Interviewer: The target is a DUF3986 family protein from Bacillales: MSDYIVYSTHMKPSKIKGEFPDIFYEYIAVDSAIGFFYTLTNDRENAYIFDESQLEDARFIADCWRMKIKEV

The starting binder is a nanobody: QVQLQESGGGLVQPGGSLRLSCAASGFTFSDYIMSWVRQAPGEGREWVSDIDDDGSTIYYADSVKGRFTIARDNVKNTLYLLMDSLKSDDTAVYYCARIRDILSSSREDIYWGQGTQVTVSS

The predicted pose of the binder on its target:
Amino acid sequence: MSDYIVYSTHMKPSKIKGEFPDIFYEYIAVDSAIGFFYTLTNDRENAYIFDESQLEDARFIADCWRMKIKEV
Amino acid sequence: QVQLQESGGGLVQPGGSLRLSCAASGFTFSDYIMSWVRQAPGEGREWVSDIDDDGSTIYYADSVKGRFTIARDNVKNTLYLLMDSLKSDDTAVYYCARIRDILSSSREDIYWGQGTQVTVSS
């Protein structure tokens, strides 16, 4: 049985020439305050875990948001 | 034991090309952001390029953009740097670096390879 996350990688140029870019991730999360809907988090711990039965939903969201899926 | 072994450096004339390789072992290569960094004689380290875990997100320093191509092969656990239109300013030791695991919330130390020398004769 496989679980998945939906995420994207972002790289932002450093203000200091020659230094590594700033790197951060965005993950799909769930917010249920006013109903079930997807939102974004930078915290891996808050990433929504899609199970195998939800894989088609994960694919749809990833495509719509230009994100990617990784098995976890 | 994390290991990064660079190869493919050498002496080349201006306008020439080289392909650098970095063989990785001791970690799950496909989970990490990888980087190339270079250091010219008497200079500090200069970031060259980053590539994310699956290769879909790539960044280049302005000094190499359009001339260098970063790539990875997650089956062979190898990182590449294809360098075209080489200039004397590109002379440096080039290091492969393991930057960050996308599946971990913990900060990790950057691991460096031993480096491979690239010399562009003027």

How does it sit on the target?

Designer: All structures and binding outcomes here are computed, not measured. Numbering runs sequentially along each chain, with no antibody scheme.

The binder's CDR2 loop sets Asp52, Asp53 and Asp54 against target Lys68, with Asp53 also reaching target Lys70. CDR1 meets that same Lys70, and CDR3 lies across target Tyr7, Tyr25 and Tyr27. The binder's Val37, Trp47, Ile99, Ile110 and Trp112 gather around target Phe20.

Interviewer: Step 1 is p.Phe29Leu/p.Asp53Ala/p.Leu103Gly. What do those residues touch?

Designer: Binder Phe29 has no steady contact. Asp53 hydrogen-bonds to target Tyr7 and pairs with both lysines, while Leu103 rests against target Lys70. The variant is predicted to bind much more weakly, with no reliable pose. Lost charge pairing may contribute, but the edits can't be separated.

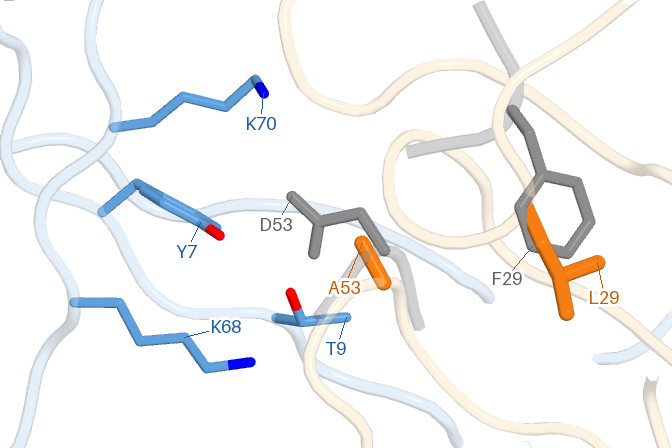
The edits p.Asp53Ala and p.Phe29Leu with target Tyr7, Lys68 and Lys70, showing old side chains in gray, new ones in orange and target residues in blue. The close-ups each come from a single predicted structure, whose polar contacts are dashed; the text counts only contacts that most of the models share.

Interviewer: What about step 2, p.Asp53Phe/p.Ser56Asp/p.Ile102Pro?

Designer: Besides Asp53, this replaces binder Ser56, which hydrogen-bonds to target Lys68, and Ile102, which lies against target Tyr7, Tyr25 and Lys70. The set is predicted to weaken binding greatly. Its placement is uncertain, though phenylalanine cannot supply aspartate's salt bridges.

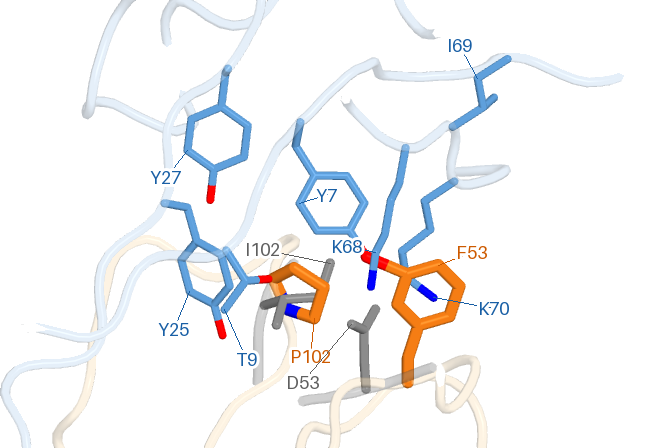
The edits p.Ile102Pro and p.Asp53Phe with target Tyr7, Tyr25, Lys68 and Lys70.

Interviewer: Step 3 is p.Asp54Asn/p.Ser56Tyr.

Designer: Both old residues engage target Lys68, through a salt bridge and a hydrogen bond respectively. This design is predicted to bind worse. No dependable pose emerges, but the lysine may be less well satisfied with one negative charge gone.

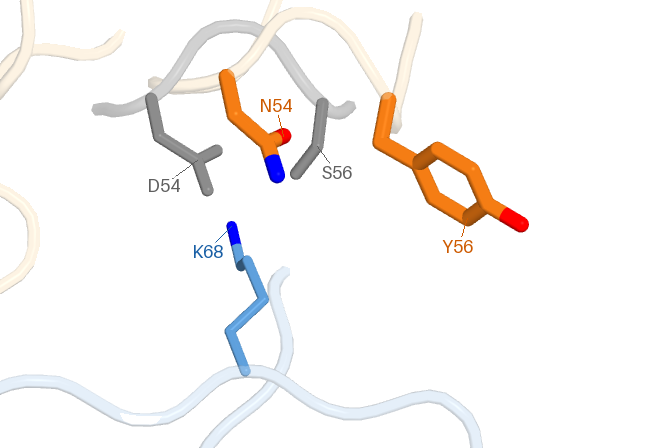
The edits p.Asp54Asn and p.Ser56Tyr with target Lys68.

Interviewer: And step 4, p.Ser35Met/p.Asp52Gln/p.Asp54Trp?

Designer: Binder Ser35 grazes target Phe20. Both aspartates pair with target Lys68, and Asp52 also hydrogen-bonds to target Thr9. The edits are predicted to weaken binding sharply. The new contacts are unclear; removing two acids from around the lysine is a plausible cause.

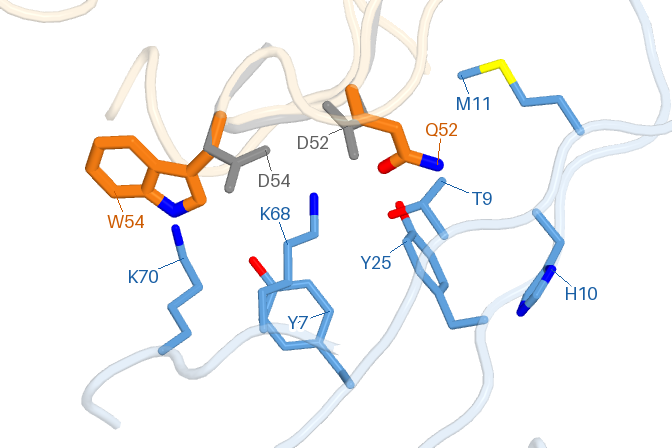
The edits p.Asp52Gln and p.Asp54Trp, laid onto the earlier pose, with target Thr9, Met11 and Lys68.

Interviewer: Step 5 brings p.Asp53Ala/p.Arg107Tyr.

Designer: Binder Asp53 links target Tyr7, Lys68 and Lys70, whereas Arg107 has no lasting partner. The variant is predicted to bind more weakly and cannot be placed with confidence. I suspect the aspartate, since it had contacts to lose. The starting design remains the running best.

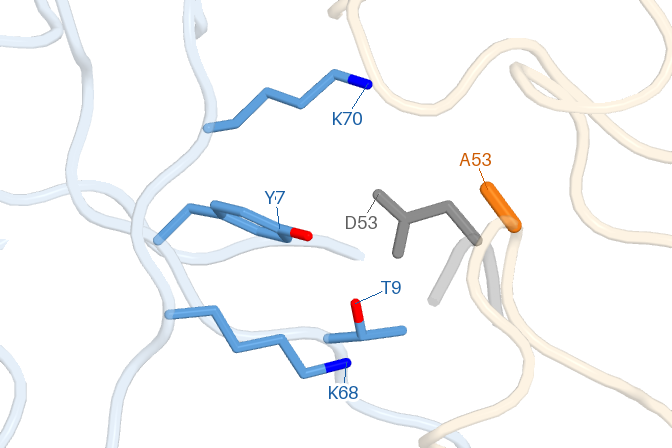
The edit p.Asp53Ala with target Tyr7, Lys68 and Lys70.

Interviewer: How does step 6, p.Asp31Asn/p.Tyr59Val/p.Leu103Trp, fare?

Designer: Binder Asp31 forms a salt bridge with target Lys70, which Leu103 also touches, and Tyr59 covers target Met11 and Pro13. This design is predicted to bind better and becomes the running best, carrying all three edits forward.

Binder Trp103 now reaches target Ile5, Arg44 and Val72, and makes a backbone hydrogen bond with that arginine. Val59 adds target Pro21, Asn31 only brushes the lysine, and binder Ile33 gains target Met11. The broad indole probably helps by covering more nonpolar surface, though its share isn't isolated.

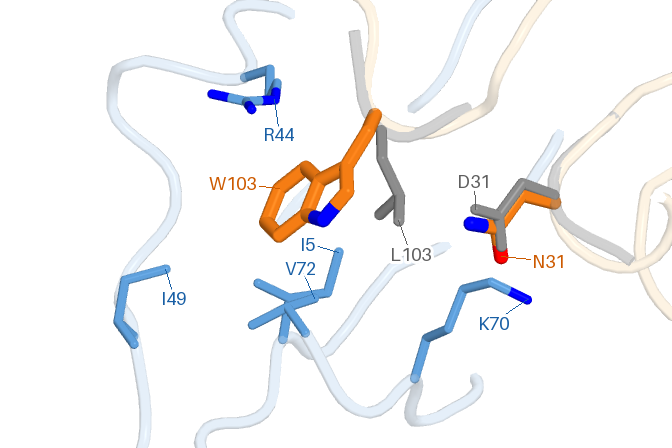
The edits p.Leu103Trp and p.Asp31Asn with target Ile5, Arg44, Lys70 and Val72.

Interviewer: Step 7 is p.Val59Tyr/p.Ile110Phe.

Designer: Binder Val59 sits against target Met11, Pro13 and Pro21, and Ile110 against target Phe20. The pair is predicted to weaken binding greatly. The restored tyrosine keeps only target Met11, which binder Ile33 loses, while Phe110 still meets target Phe20. Valine may fit the prolines better, or the added phenyl ring may crowd its neighbours.

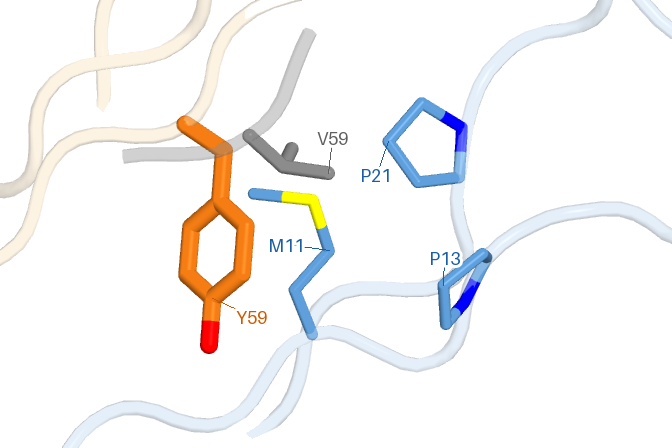
The edit p.Val59Tyr with target Met11, Pro13 and Pro21.

Interviewer: What happens in step 8, p.Ser35Ile/p.Asp54Glu/p.Thr57Ser?

Designer: Binder Ser35 skims target Phe20, Asp54 pairs with target Lys68, and Thr57 leans on target Met11. The result is predicted to bind far worse, without a trustworthy pose. Glutamate keeps the charge, so side-chain size or shape at any of these sites could be responsible.

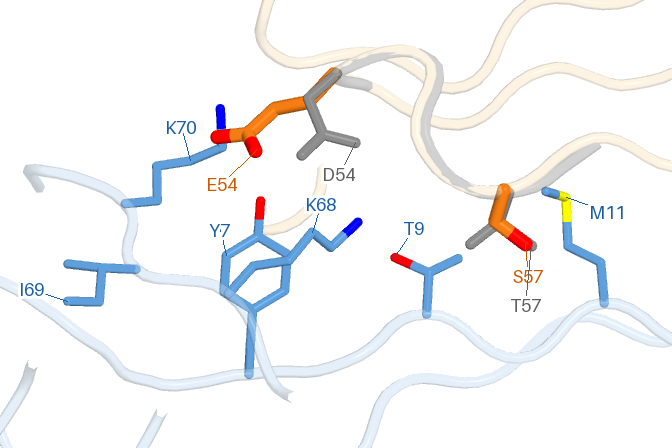
The edits p.Asp54Glu and p.Thr57Ser with target Thr9, Met11 and Lys68.

Interviewer: Step 9 changes CDR1 with p.Asn31Phe/p.Ile33Leu/p.Ser35Tyr.

Designer: Binder Asn31 and Ser35 lightly touch target Lys70 and Phe20 respectively, and Ile33 contacts target Met11, Ile23 and Tyr25. The variant is predicted to bind more weakly. Both new rings settle against those partners, and Leu33 keeps its contacts. However, binder Ile99 and Ile110 lose target Phe20, suggesting that Tyr35 displaces existing packing.

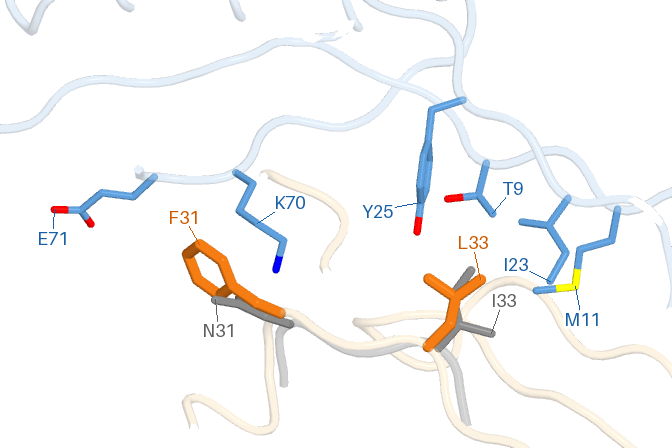
The edits p.Ile33Leu and p.Asn31Phe with target Met11, Ile23, Tyr25 and Lys70.

Interviewer: And step 10, p.Ile102Pro/p.Arg107Pro?

Designer: Binder Ile102 lies against target Tyr7, Tyr25 and Lys70, with a backbone hydrogen bond to target Tyr27. Arg107 still has no steady contact. The edits are predicted to strengthen binding, and both enter the running best.

Pro102 keeps all those contacts, and Pro107 makes no steady ones. Binder Asn31 gains a hydrogen bond to target Lys70 and Trp103 adds target Ile49, although a few contacts lapse, including binder Ser30's bond to that lysine. Proline restricts the backbone, so either edit may hold CDR3 in a suitable shape. Pro102 also appears in step 2, whose loss may therefore come from its companions.

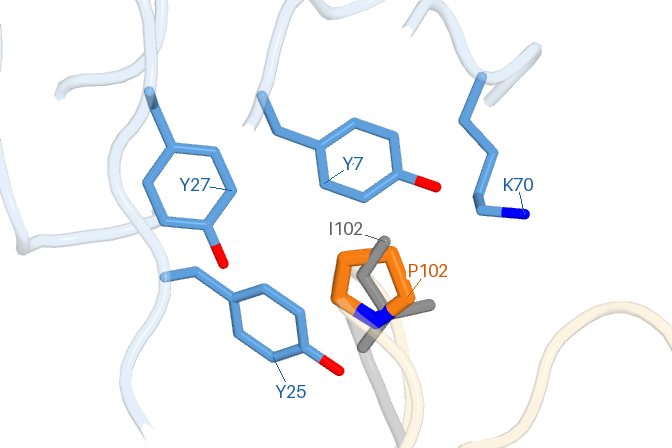
The edit p.Ile102Pro with target Tyr7, Tyr25, Tyr27 and Lys70.

Interviewer: Step 11 is p.Asp52Ser/p.Ile99Val/p.Trp103Tyr.

Designer: Binder Asp52 meets target Thr9 and Lys68, Ile99 meets target Phe20, and Trp103 spans target Ile5, Arg44, Ile49 and Val72. This design is predicted to bind much more weakly. Tyr103 keeps the same partners, but Ser52 loses the salt bridge and Val99 hardly reaches target Phe20. Those losses are plausible causes, though the smaller ring may also matter.

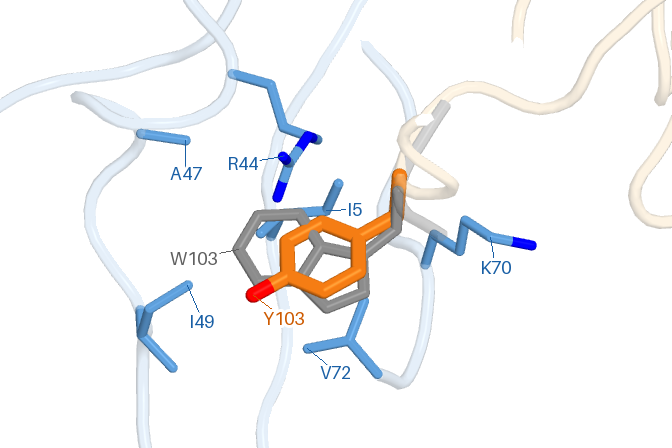
The edit p.Trp103Tyr with target Ile5, Arg44, Ile49 and Val72.

Interviewer: What of step 12, p.Ser35Leu/p.Asp53Trp/p.Asp101Ile?

Designer: Binder Ser35 and Asp101 just brush target Phe20 and Tyr25 respectively, while Asp53 holds target Tyr7 and both lysines. The combination is predicted to weaken binding severely. With the pose unresolved, I can only suggest that a bulky neutral ring suits that charged site poorly.

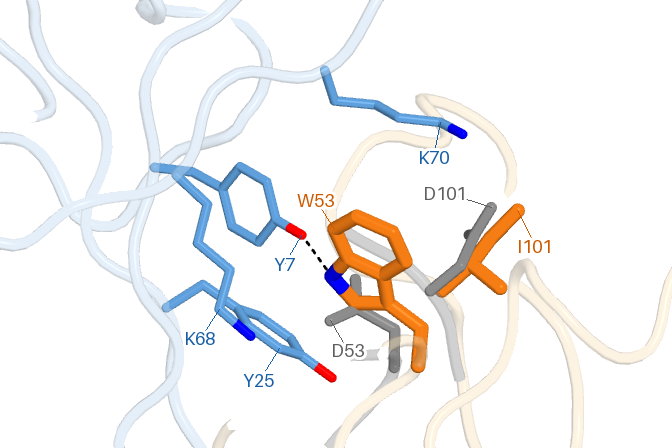
The edits p.Asp53Trp and p.Asp101Ile with target Tyr7, Tyr25, Lys68 and Lys70.

Interviewer: Step 13 changes CDR2 with p.Asp53Ile/p.Asp54Trp/p.Val59Leu.

Designer: The aspartates pair with the target's lysines, and binder Val59 now touches target Met11 and Pro21. The variant is predicted to bind far worse. It has no convincing pose, and the likely cost of losing both acids obscures any effect of leucine.

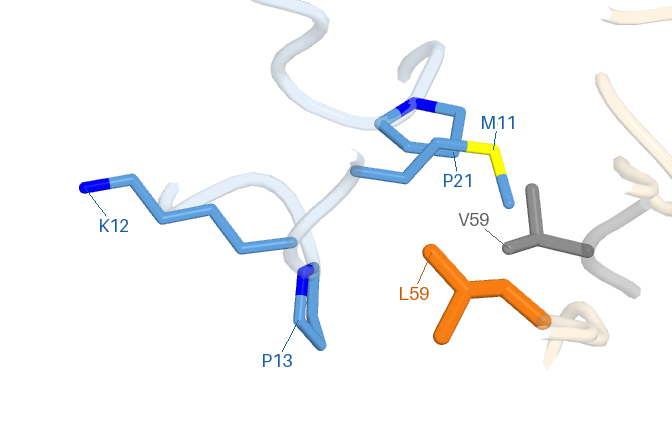
The edit p.Val59Leu with target Met11, Pro13 and Pro21.

Interviewer: How about step 14, p.Arg100Lys/p.Pro102Phe?

Designer: Both old residues rest on target Tyr25, and Pro102 also meets target Tyr7, Tyr27 and Lys70. These edits are predicted to weaken binding. Lys100 keeps its partner. Phe102 spreads to target Ile5 and Arg44 but loses the backbone hydrogen bond to target Tyr27, while binder Trp103 loses target Ile5 and Ile49. The adjacent rings may compete for one surface.

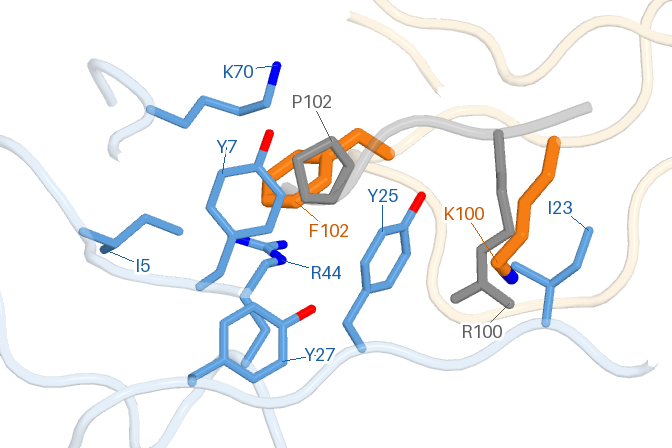
The edits p.Pro102Phe and p.Arg100Lys with target Ile5, Tyr7, Tyr25 and Tyr27.

Interviewer: Step 15 is p.Ser35Phe/p.Trp103Gln.

Designer: Binder Ser35 sits at the edge of target Phe20, and Trp103 covers the patch around target Ile5 and Arg44. The design is predicted to bind much worse. Gln103 keeps only a glancing contact with that arginine. Phe35 meets target Phe20, but binder Ile99 loses it, as in step 9. Both the uncovered patch and crowding probably contribute.

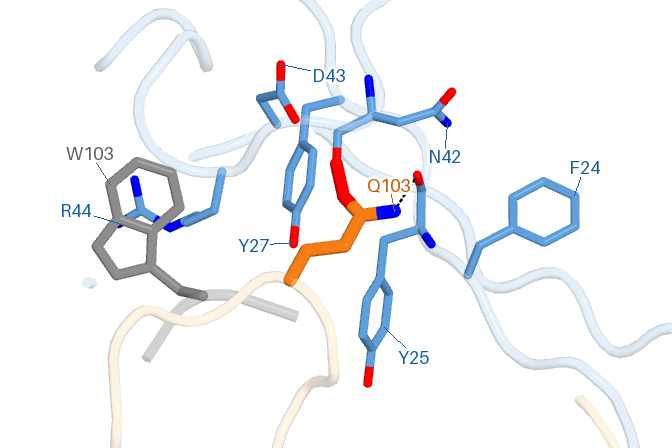
The edit p.Trp103Gln, with the old binder laid onto the new pose, alongside target Tyr25, Tyr27 and Arg44.

Interviewer: And step 16, p.Asn31Gln/p.Asp54Trp/p.Trp103Phe?

Designer: Binder Asn31 hydrogen-bonds to target Lys70, Asp54 pairs with target Lys68, and Trp103 covers that same patch. The variant is predicted to bind far more weakly. Its contacts can't be assigned reliably, but a missing charge and a smaller ring could each cost something.

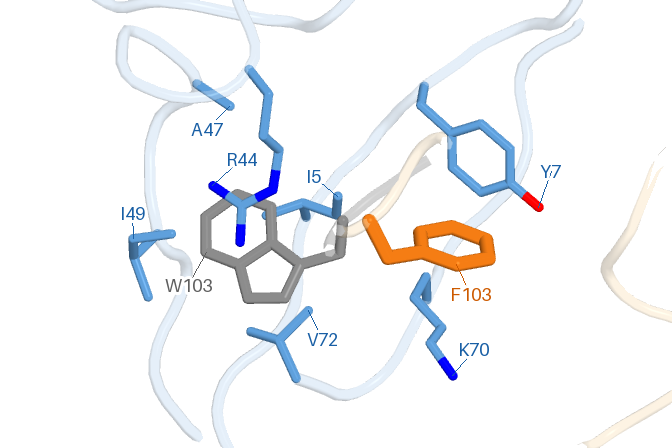
The edit p.Trp103Phe with target Ile5, Arg44, Ile49 and Val72.

Interviewer: Step 17 is p.Asp52Asn/p.Asp101Ser.

Designer: Binder Asp52 touches target Thr9 and pairs with target Lys68, while Asp101 grazes target Tyr25. The edits are predicted to weaken binding. Ser101 keeps that faint contact. Asn52 rests on target Thr9 and Met11 without a salt bridge, and binder Asp53 also loses its bridge to target Lys68. Since asparagine nearly matches aspartate in shape, charge is the likely difference.

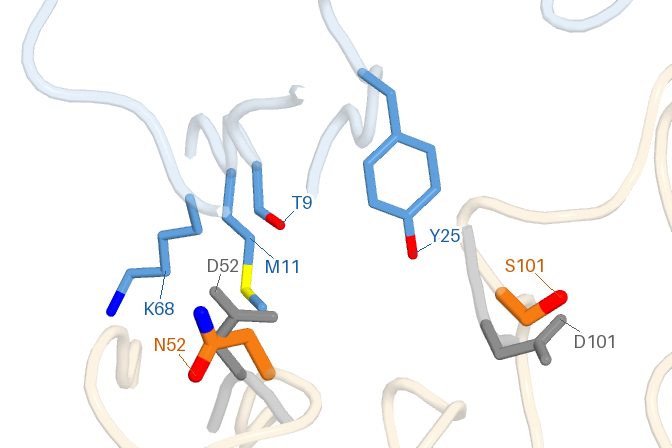
The edits p.Asp52Asn and p.Asp101Ser with target Thr9, Met11, Tyr25 and Lys68.

Interviewer: Which design is best overall?

Designer: The one from step 10, carrying p.Asp31Asn/p.Tyr59Val/p.Ile102Pro/p.Leu103Trp/p.Arg107Pro. It is predicted to bind much more tightly than the start, with moderate confidence in the modelled interface.

Its sequence is: QVQLQESGGGLVQPGGSLRLSCAASGFTFSNYIMSWVRQAPGEGREWVSDIDDDGSTIVYADSVKGRFTIARDNVKNTLYLLMDSLKSDDTAVYYCARIRDPWSSSPEDIYWGQGTQVTVSS

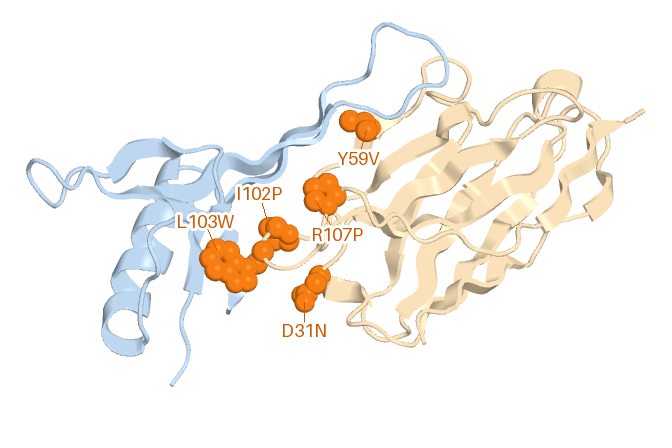
The whole final complex, with the target pale blue, the binder pale orange and side chains that differ from the start as orange spheres.

Interviewer: What does this target want from a binder?

Designer: Every step combines edits, so preferences at single positions are inferences. The predictions favor aspartates at binder positions 52, 53 and 54, facing target Lys68 and Lys70. In CDR3, they favor tryptophan at 103 over target Ile5, Arg44, Ile49 and Val72, and a compact proline at 102 against the target's tyrosines, accompanied by proline at 107. The favored design also has a small nonpolar valine at 59, by target Met11 and Pro21, and a neutral hydrogen-bonding asparagine at 31, by target Lys70.

Around target Phe20, the predictions favor keeping the binder's hydrophobic Val37, Trp47, Ile99 and Trp112, with a small serine at 35. They argue against neutralizing the CDR2 acids, shrinking residue 103, or adding bulk at 35 or 102, where a new ring can gain contacts at its neighbours' expense.